Researcher: The target is a bacterial phasin family protein: MDPKNMAKQTFDFYRSTFENAFKAMSMLQEQTQRMMDMYLDQTAGFPEEGKKAVREWVNAYKKGSQDFKKAVDESFAKVDKYFTTEEKEKK

The starting antibody Fv, with heavy (HC) and light (LC) chains each numbered sequentially, is: VH: EVQLVESGGGLVQPGGSLRLSCAASGFSISDYVITWVRQAPGKGLEWIGYIYVSDGDTYYASWAKSRSTISRDTSKNTVYLQMGSLRAEDMAVYYCARSLPYTGRGMDAWGQGTTVTVSS VL: AIRMTQSPSSFSASTGDRVTITCQASESISIHLSWYQQKPGKAPKLLIYYADLLQSGVPSRFSGSGSGTDFTLTISSLQPEDFATYYCAQEPYSFGTPIVFGGGTKVEIK

The predicted pose of the binder on its target:
């Protein structure tokens, strides 16, 4: 197996591992958010400004996570395209 | 030879449901994303949803989410689309297609389509 | 949600013409864009992916360009078999990414 094909296989493994890990973390985040929303809605003594602050933080975290994933996906696309282009030219 | 064959189309009544099959041959669906796309007469292509066959996770267009279910049977190498509450605007040719997960390489194999007609 | 605007929606051309079709995304999609060809009564066929890479078996007269929001499909010398409808699409490069098709461009014989 030549070094470039080995590098492609390593990239494919890393990408698949990252994608699965990110999906699992996203599912956990969604479940945690639902539990937090239930808690905040049931807690009568908790100030409304505090509830709003917690929800704003959760939304900011979600947006940051999504922006990070988008940047990673753009990099993954460029690397995958590089391997595809090199295979065609070497042929 | 890589092949996808849709079946289960036909005439349905308004308010009824459809259950379409996408049978694959020449490859294992477990390694792919299977996507359902439809096309109304004289109209463009419209995405319905897809399934990551390896773990069965599905994702749908927002208009389809409430009344559509995509499922798999890996032992039959087949993916299914069930859609309820049919209306005239659901009259279309329904296609299934495959793509690799986690890449933007596109849908490189499509079925021939199966036609769904909704009677008035 | 991301919108894909394709232009023109249709036009007439003659064999041998250079044809240009454009696709604009409402926000950046990087290089996650494909072009599909569809002939009447047939399923779509993948032509180009990653904005500018030809799918195996696609003639070299087809080419793509662009990145981000603006994309172009070019047919350098139109052939009789190229009279068809062309669609751009954002591809589902990860779970949770929607597929979004453009409205299509019908290339008709003049």
């Amino acid at each position: 197996m030549d070094p470039k094909n080995m590098a492609k296989q390593t990239f494919d493994f890393y990408r698949s591992t990252f994608e699965n890990a990110f999906k699992a973390m996203s599912m956990l985040q969604e479940q945690t958010q639902r539990m937090m929303d239930m808690y905040l809605d049931q807690t009568a003594g908790f100030p409304e400004e505090g509830k709003k602050a917690v929800r704003e933080w959760v939304n900011a975290y979600k947006k940051g996570s999504q922006d990070f994933k988008k940047a990673v996906d753009e990099s993954f696309a460029k690397v995958d395209k590089y391997f595809t282009t090199e295979e065609k030219e070497k042929k | 030879e890589v092949q996808l064959v849709e079946s289960g189309g036909g005439l349905v009544q308004p308010g009824g449901s459809l259950r379409l099959s996408c049978a694959a041959s020449g490859f294992s669906i477990s390694d792919y994303v299977i996507t359902w796309v439809r096309q109304a007469p004289g109209k463009g292509l419209e995405w319905i949803g897809y399934i990551y066959v390896s773990d069965g996770d599905t994702y749908y267009a927002s208009w389809a989410k409430s009344r559509s279910t995509i499922s798999r049977d890996t032992s039959k190498n087949t993916v299914y689309l069930q859609m309820g509450s049919l209306r005239a605007e659901d009259m279309a040719v329904y296609y299934c297609a495959r793509s690799l997960p986690y890449t933007g390489r596109g849908m490189d194999a499509w079925g021939q389509g199966t036609t769904v007609t909704v009677s008035s | 949600a991301i919108r894909m605007t394709q232009s023109p929606s249709s036009f007439s051309a003659s064999t041998g013409d250079r044809v240009t079709i454009t696709c604009q995304a409402s926000e950046s999609i990087s290089i996650h864009l494909s072009w599909y060809q569809q002939k009447p009564g047939k399923a779509p066929k993948l032509l180009i992916y990653y904005a500018d890479l030809l799918q195996s078996g696609v003639p070299s007269r087809f080419s793509g360009s662009g990145s981000g929001t603006d994309f172009t499909l070019t047919i350098s010398s139109l052939q009789p078999e190229d009279f068809a409808t062309y669609y751009c699409a954002q591809e589902p490069y990860s779970f949770g990414t929607p597929i979004v098709f453009g409205g299509g461009t019908k290339v008709e014989i003049k």

Modeller: All structures and binding changes here are computed predictions, not laboratory measurements.

Researcher: What does LC L54D do?

Modeller: It is inferior by the score. LC L54, in CDR-L2, makes a backbone hydrogen bond with target K88, whereas aspartate holds no steady contact. A nearby lysine evidently doesn't guarantee a salt bridge.

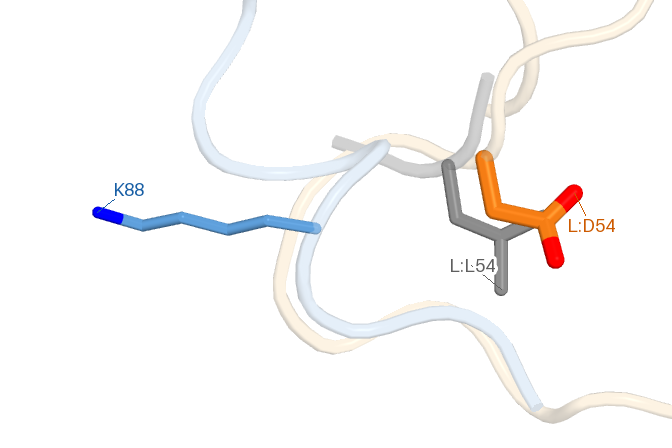
LC L54D near target K88, with the old side chain gray, the new one orange and target residues blue. Only one of the repeated predictions is pictured each time, with dashes for its possible hydrogen bonds; some don't hold up in repeat predictions, and the text doesn't count them.

Researcher: And HC D57E together with LC Y50E?

Modeller: The calculation strongly disfavors the pair, and no reliable pose emerges. In the parent, HC D57 in CDR-H2 forms a salt bridge with target K23. LC Y50 in CDR-L2 lies against target A77, D80 and K81, hydrogen-bonding to D80 and, through backbone, to K81. This mutant can't separate the two effects.

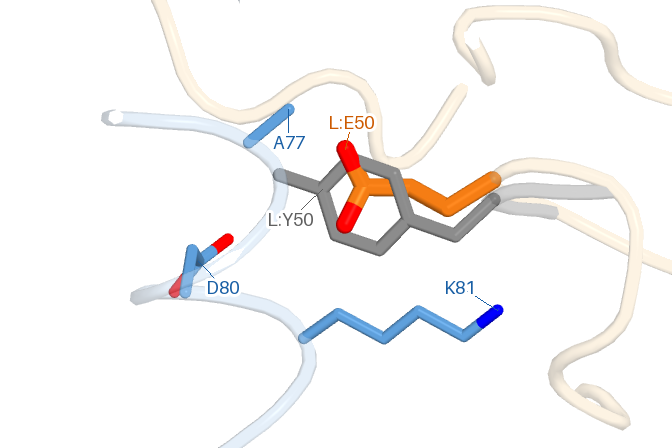
LC Y50E overlaid on the parent's pose, with target A77, D80 and K81.

Researcher: What about LC Y49N, in the framework?

Modeller: It is far inferior by the score, with no dependable placement. LC Y49 rests on target T84, and asparagine is probably too small and polar to replace that ring.

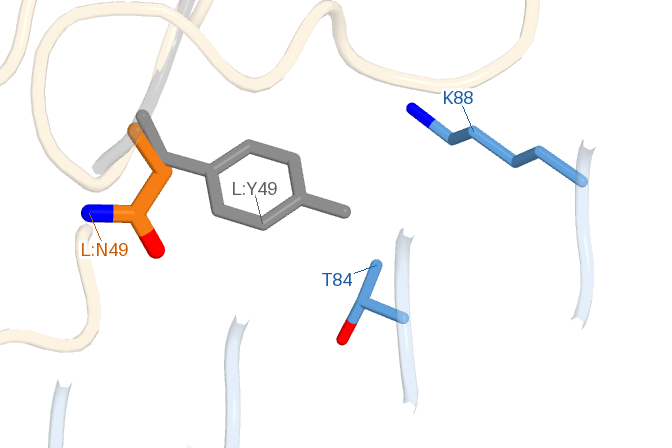
LC Y49N overlaid on the parent's pose, with target T84 and K88.

Researcher: Suppose CDR-H3 takes HC Y102W and T103V.

Modeller: That mutant is heavily disfavored, and its pose is uncertain. HC Y102 covers target R15, S16 and E19 and hydrogen-bonds to N20, while HC T103 grazes target R15 and D80. Tryptophan may be too bulky, or valine may lack a useful hydroxyl, but neither is tested alone.

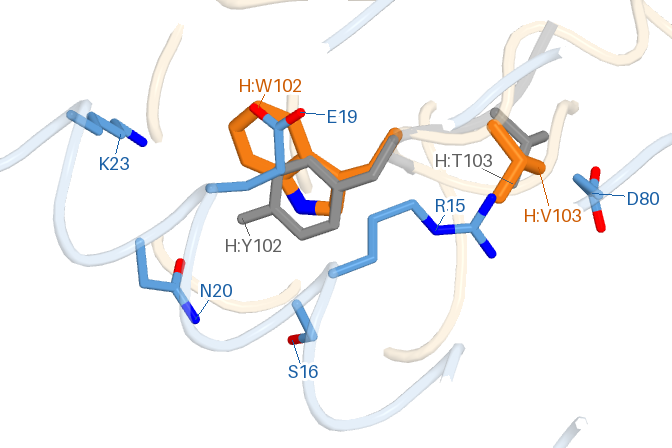
HC Y102W and T103V overlaid on the parent's pose, with target R15, S16, E19, N20, K23 and D80.

Researcher: How does LC Y50N fare?

Modeller: It falls far below the parent by the score, without a trustworthy pose. Asparagine can hydrogen-bond, but presumably cannot both cover target A77 and K81 and reach D80 as tyrosine does.

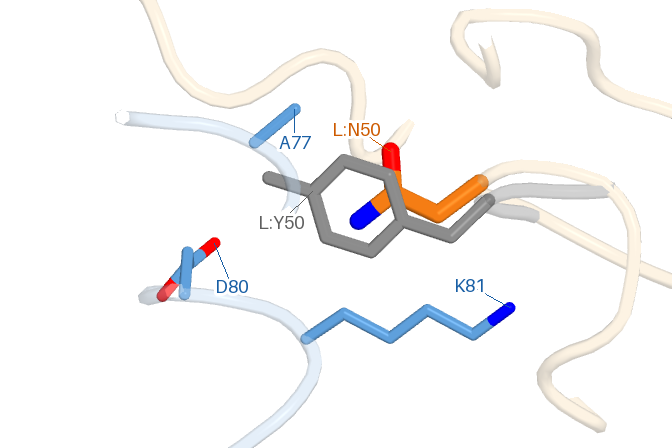
LC Y50N overlaid on the parent's pose, with target A77, D80 and K81.

Researcher: And LC Y93L, in CDR-L3?

Modeller: The calculation disfavors it sharply and cannot place the antibody with confidence. LC Y93 lies against target D73, where a flat ring with a polar tip may suit better than branched, nonpolar leucine.

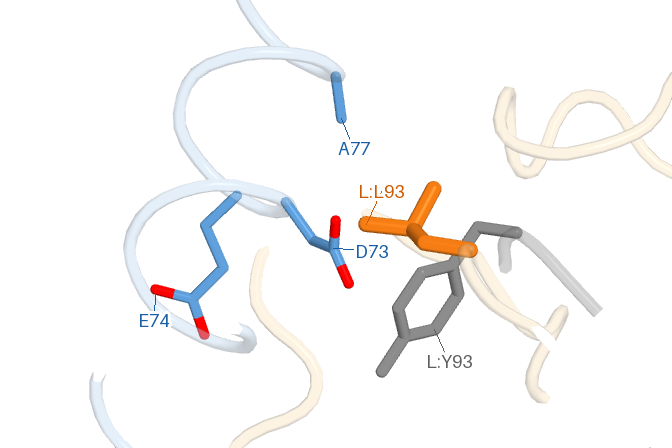
LC Y93L with target D73, E74 and A77.

Researcher: What does HC D57E do by itself?

Modeller: It is inferior by the score. The salt bridge and packing with target K23 disappear, glutamate only brushes target M27, and the pose shifts. HC Y102 gains contacts with target K23 and K69, and HC T103 with E19, but the hydrogen bonds from HC Y102 to target N20 and HC R105 to target T84 go. The charge is unchanged, so length appears to matter.

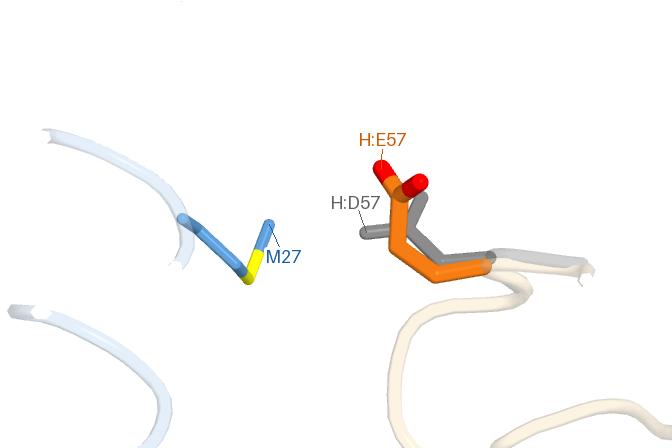
HC D57E with target M27, the old binder overlaid on the new pose.

Researcher: What about HC T103Q?

Modeller: This one is strongly disfavored, leaving no credible pose. Threonine's light touch on target R15 and D80 doesn't explain so large an effect; glutamine might disturb the loop's shape.

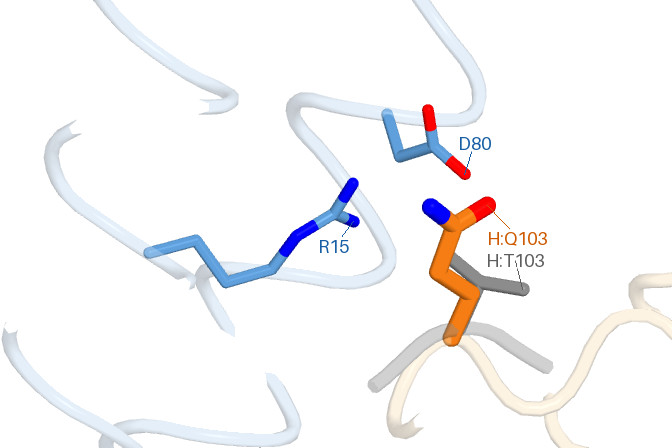
HC T103Q overlaid on the parent's pose, with target R15 and D80.

Researcher: And LC Y49E with Y50N?

Modeller: Together they are far inferior by the score, and the placement is unresolved. The rings covering target A77, D80, K81 and T84 are both gone. LC Y50N is very costly alone, so the glutamate's share is unknown.

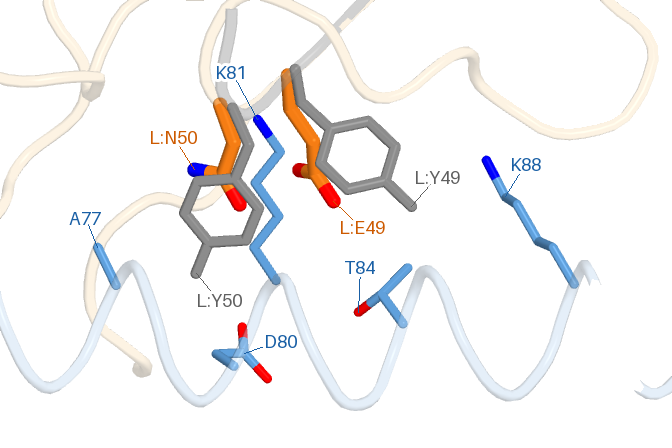
LC Y49E and Y50N overlaid on the parent's pose, with target A77, D80, K81, T84 and K88.

Researcher: What happens with LC Y50F?

Modeller: The calculation disfavors it heavily and gives no reliable pose. Phenylalanine keeps the ring and lacks only the hydroxyl, which suggests that the hydrogen bond to target D80 is important.

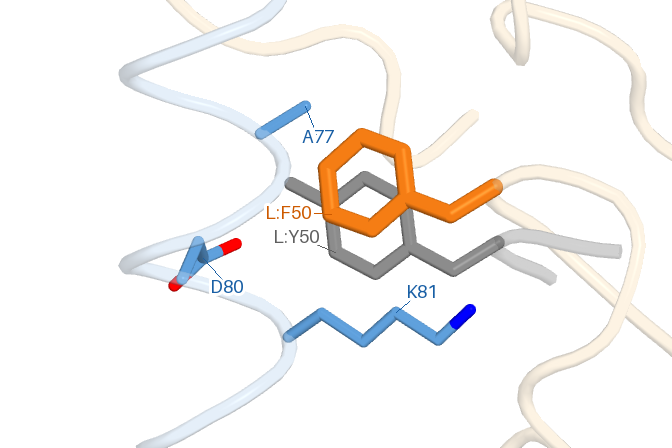
LC Y50F with target A77, D80 and K81.

Researcher: How about HC T103E with LC F95D?

Modeller: By the score they are much inferior, with no convincing complex. LC F95 in CDR-L3 leans on target K23. Aspartate gives up that ring and brings negative charge toward target E19, while glutamate at HC 103 could repel target D80. Either might be responsible.

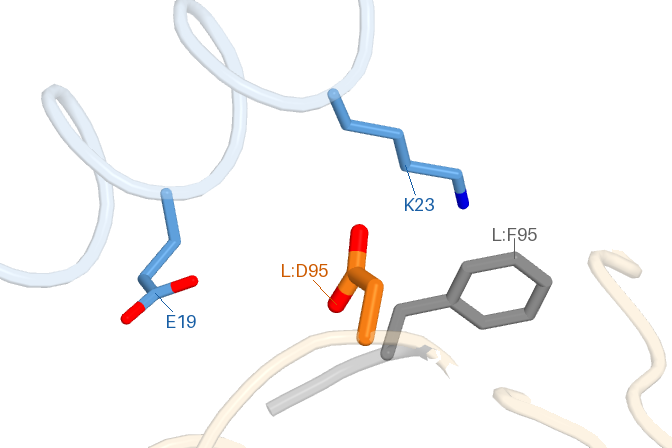
LC F95D overlaid on the parent's pose, with target E19 and K23.

Researcher: And LC H32Y with Y50D?

Modeller: The pair is strongly disfavored, its pose undetermined. LC H32 in CDR-L1 sits against target A77, where tyrosine might crowd. Aspartate at LC 50 removes the ring and puts an acid near target D80, so LC H32Y can't be judged separately.

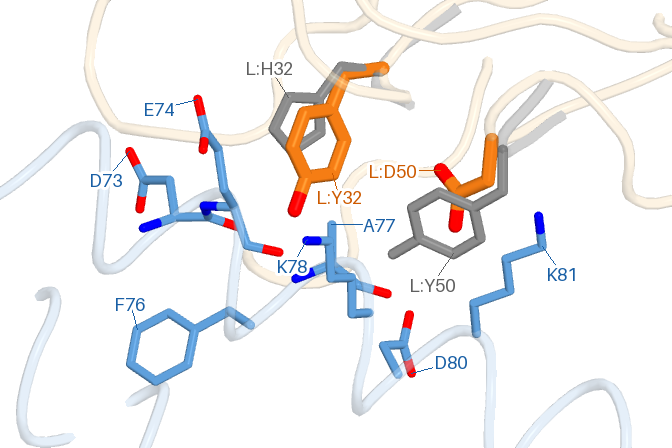
LC H32Y and Y50D overlaid on the parent's pose, with target D73, E74, F76, A77, K78, D80 and K81.

Researcher: What does LC Y50E do alone?

Modeller: It is far inferior by the score and lacks a dependable pose. Glutamate might pair with target K81, but losing the ring and facing target D80 with a like charge probably outweigh that.

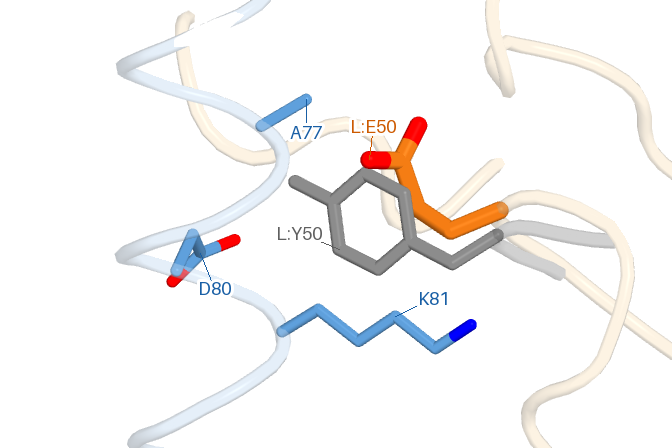
LC Y50E overlaid on the parent's pose, with target A77, D80 and K81.

Researcher: What about LC L53V with I99V?

Modeller: The calculation favors this mutant, and it becomes the parent. In CDR-L2, LC L53 touches target K81 and T84; the smaller valine keeps only K81. LC 99 in CDR-L3 has no steady contact either way. Elsewhere, HC Y102 gains packing against target N20, and HC R105 loses its hydrogen bond to target T84. The contacts don't clearly explain the gain, and neither mutation can take sole credit.

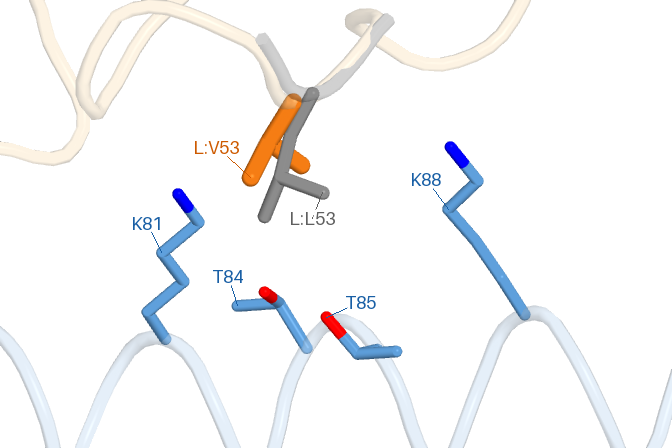
LC L53V with target K81, T84, T85 and K88.

Researcher: And LC P92Y on that parent?

Modeller: It is about level by the score, so the proline stays. Tyrosine gives this CDR-L3 position new packing against target D73 and A77, and LC S94 gains a hydrogen bond to target E19. However, LC H32 loses target A77 and HC Y102 loses target N20, so the changes seem to cancel.

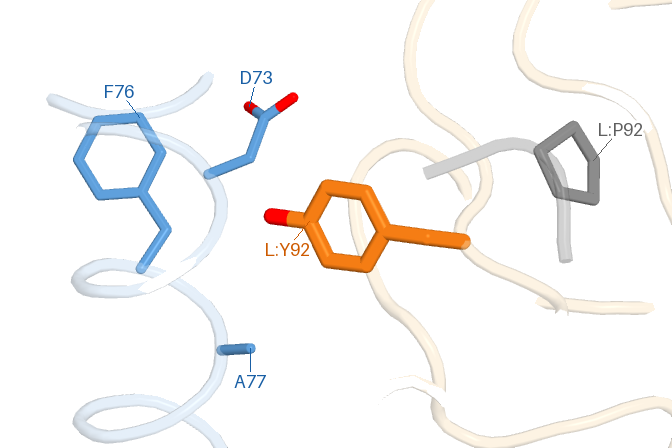
LC P92Y with target D73, F76 and A77.

Researcher: How do LC S30A and Y50T fare?

Modeller: They are heavily disfavored, with no trustworthy placement. LC S30 in CDR-L1 touches target E74, and alanine removes its hydroxyl. Threonine at LC 50 has a hydroxyl but lacks tyrosine's ring and reach. That could be enough, though the effects aren't separated.

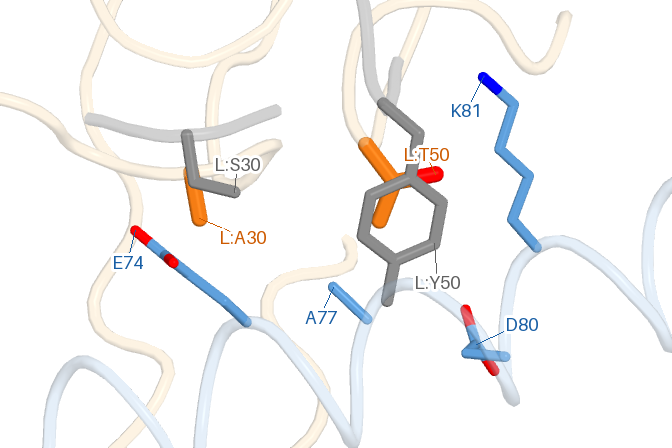
LC S30A and Y50T with target E74, A77, D80 and K81.

Researcher: What does HC Y102F do?

Modeller: It is superior by the score and is carried forward. The ring still covers target R15, S16 and E19, giving up N20 and gaining a backbone hydrogen bond with R15. LC F95 now meets target E19 and N20, and LC S94 hydrogen-bonds to E19, although HC D55 loses its salt bridge to target K23. Dropping the hydroxyl may let both loops settle better against this helix.

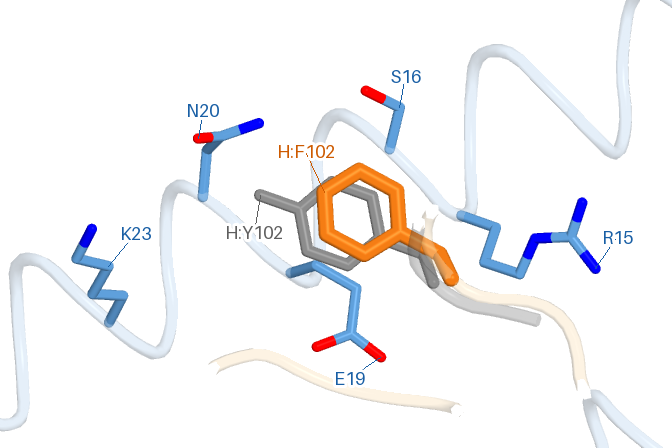
HC Y102F with target R15, S16, E19, N20 and K23.

Researcher: And HC F102V with LC L54G?

Modeller: The calculation strongly disfavors them, so the parent stands. Valine keeps only target E19, losing R15 and S16, and glycine just skims target K88. The HC D55 salt bridge returns, but the LC S94 bond to target E19 goes. The missing ring is a plausible cause, though glycine may also loosen CDR-L2.

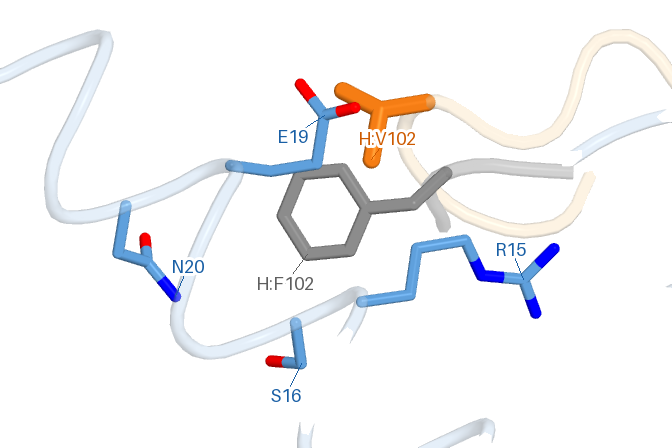
HC F102V with target R15, S16, E19 and N20.

Researcher: Which design is best overall?

Modeller: The one carrying HC Y102F, LC L53V and LC I99V. It is far superior to the start by the score, with a moderately confident predicted interface: VH: EVQLVESGGGLVQPGGSLRLSCAASGFSISDYVITWVRQAPGKGLEWIGYIYVSDGDTYYASWAKSRSTISRDTSKNTVYLQMGSLRAEDMAVYYCARSLPFTGRGMDAWGQGTTVTVSS VL: AIRMTQSPSSFSASTGDRVTITCQASESISIHLSWYQQKPGKAPKLLIYYADVLQSGVPSRFSGSGSGTDFTLTISSLQPEDFATYYCAQEPYSFGTPVVFGGGTKVEIK

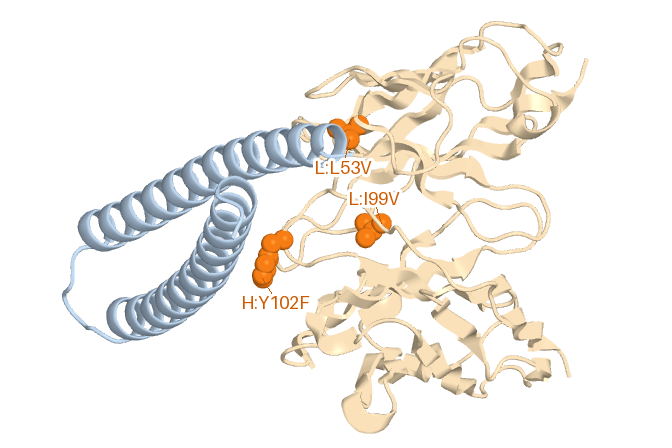
The final complex, target pale blue and binder pale orange, with side chains that differ from the start as orange spheres.

Researcher: So what does this target want from a binder?

Modeller: The predictions favor aromatic rings laid against its charged helices. LC 50 needs tyrosine, apparently for both the ring over target A77 and K81 and the hydroxyl at D80. Tyrosines are also preferred at LC 49, on target T84, and LC 93, on target D73. HC 102 does best with phenylalanine over target R15, S16 and E19, beside LC F95 on E19, N20 and K23.

Salt bridges accompany the rings in the model: HC D57 with target K23, LC D52 with target K81, and HC R105 with target D80 and E87, though only the first is probed by mutation. The predictions favor keeping the short aspartate at HC 57, threonine at HC 103 and the valine pair at LC 53 and 99. They argue against swapping interface rings for smaller side chains, and against adding acids simply because a target lysine is near.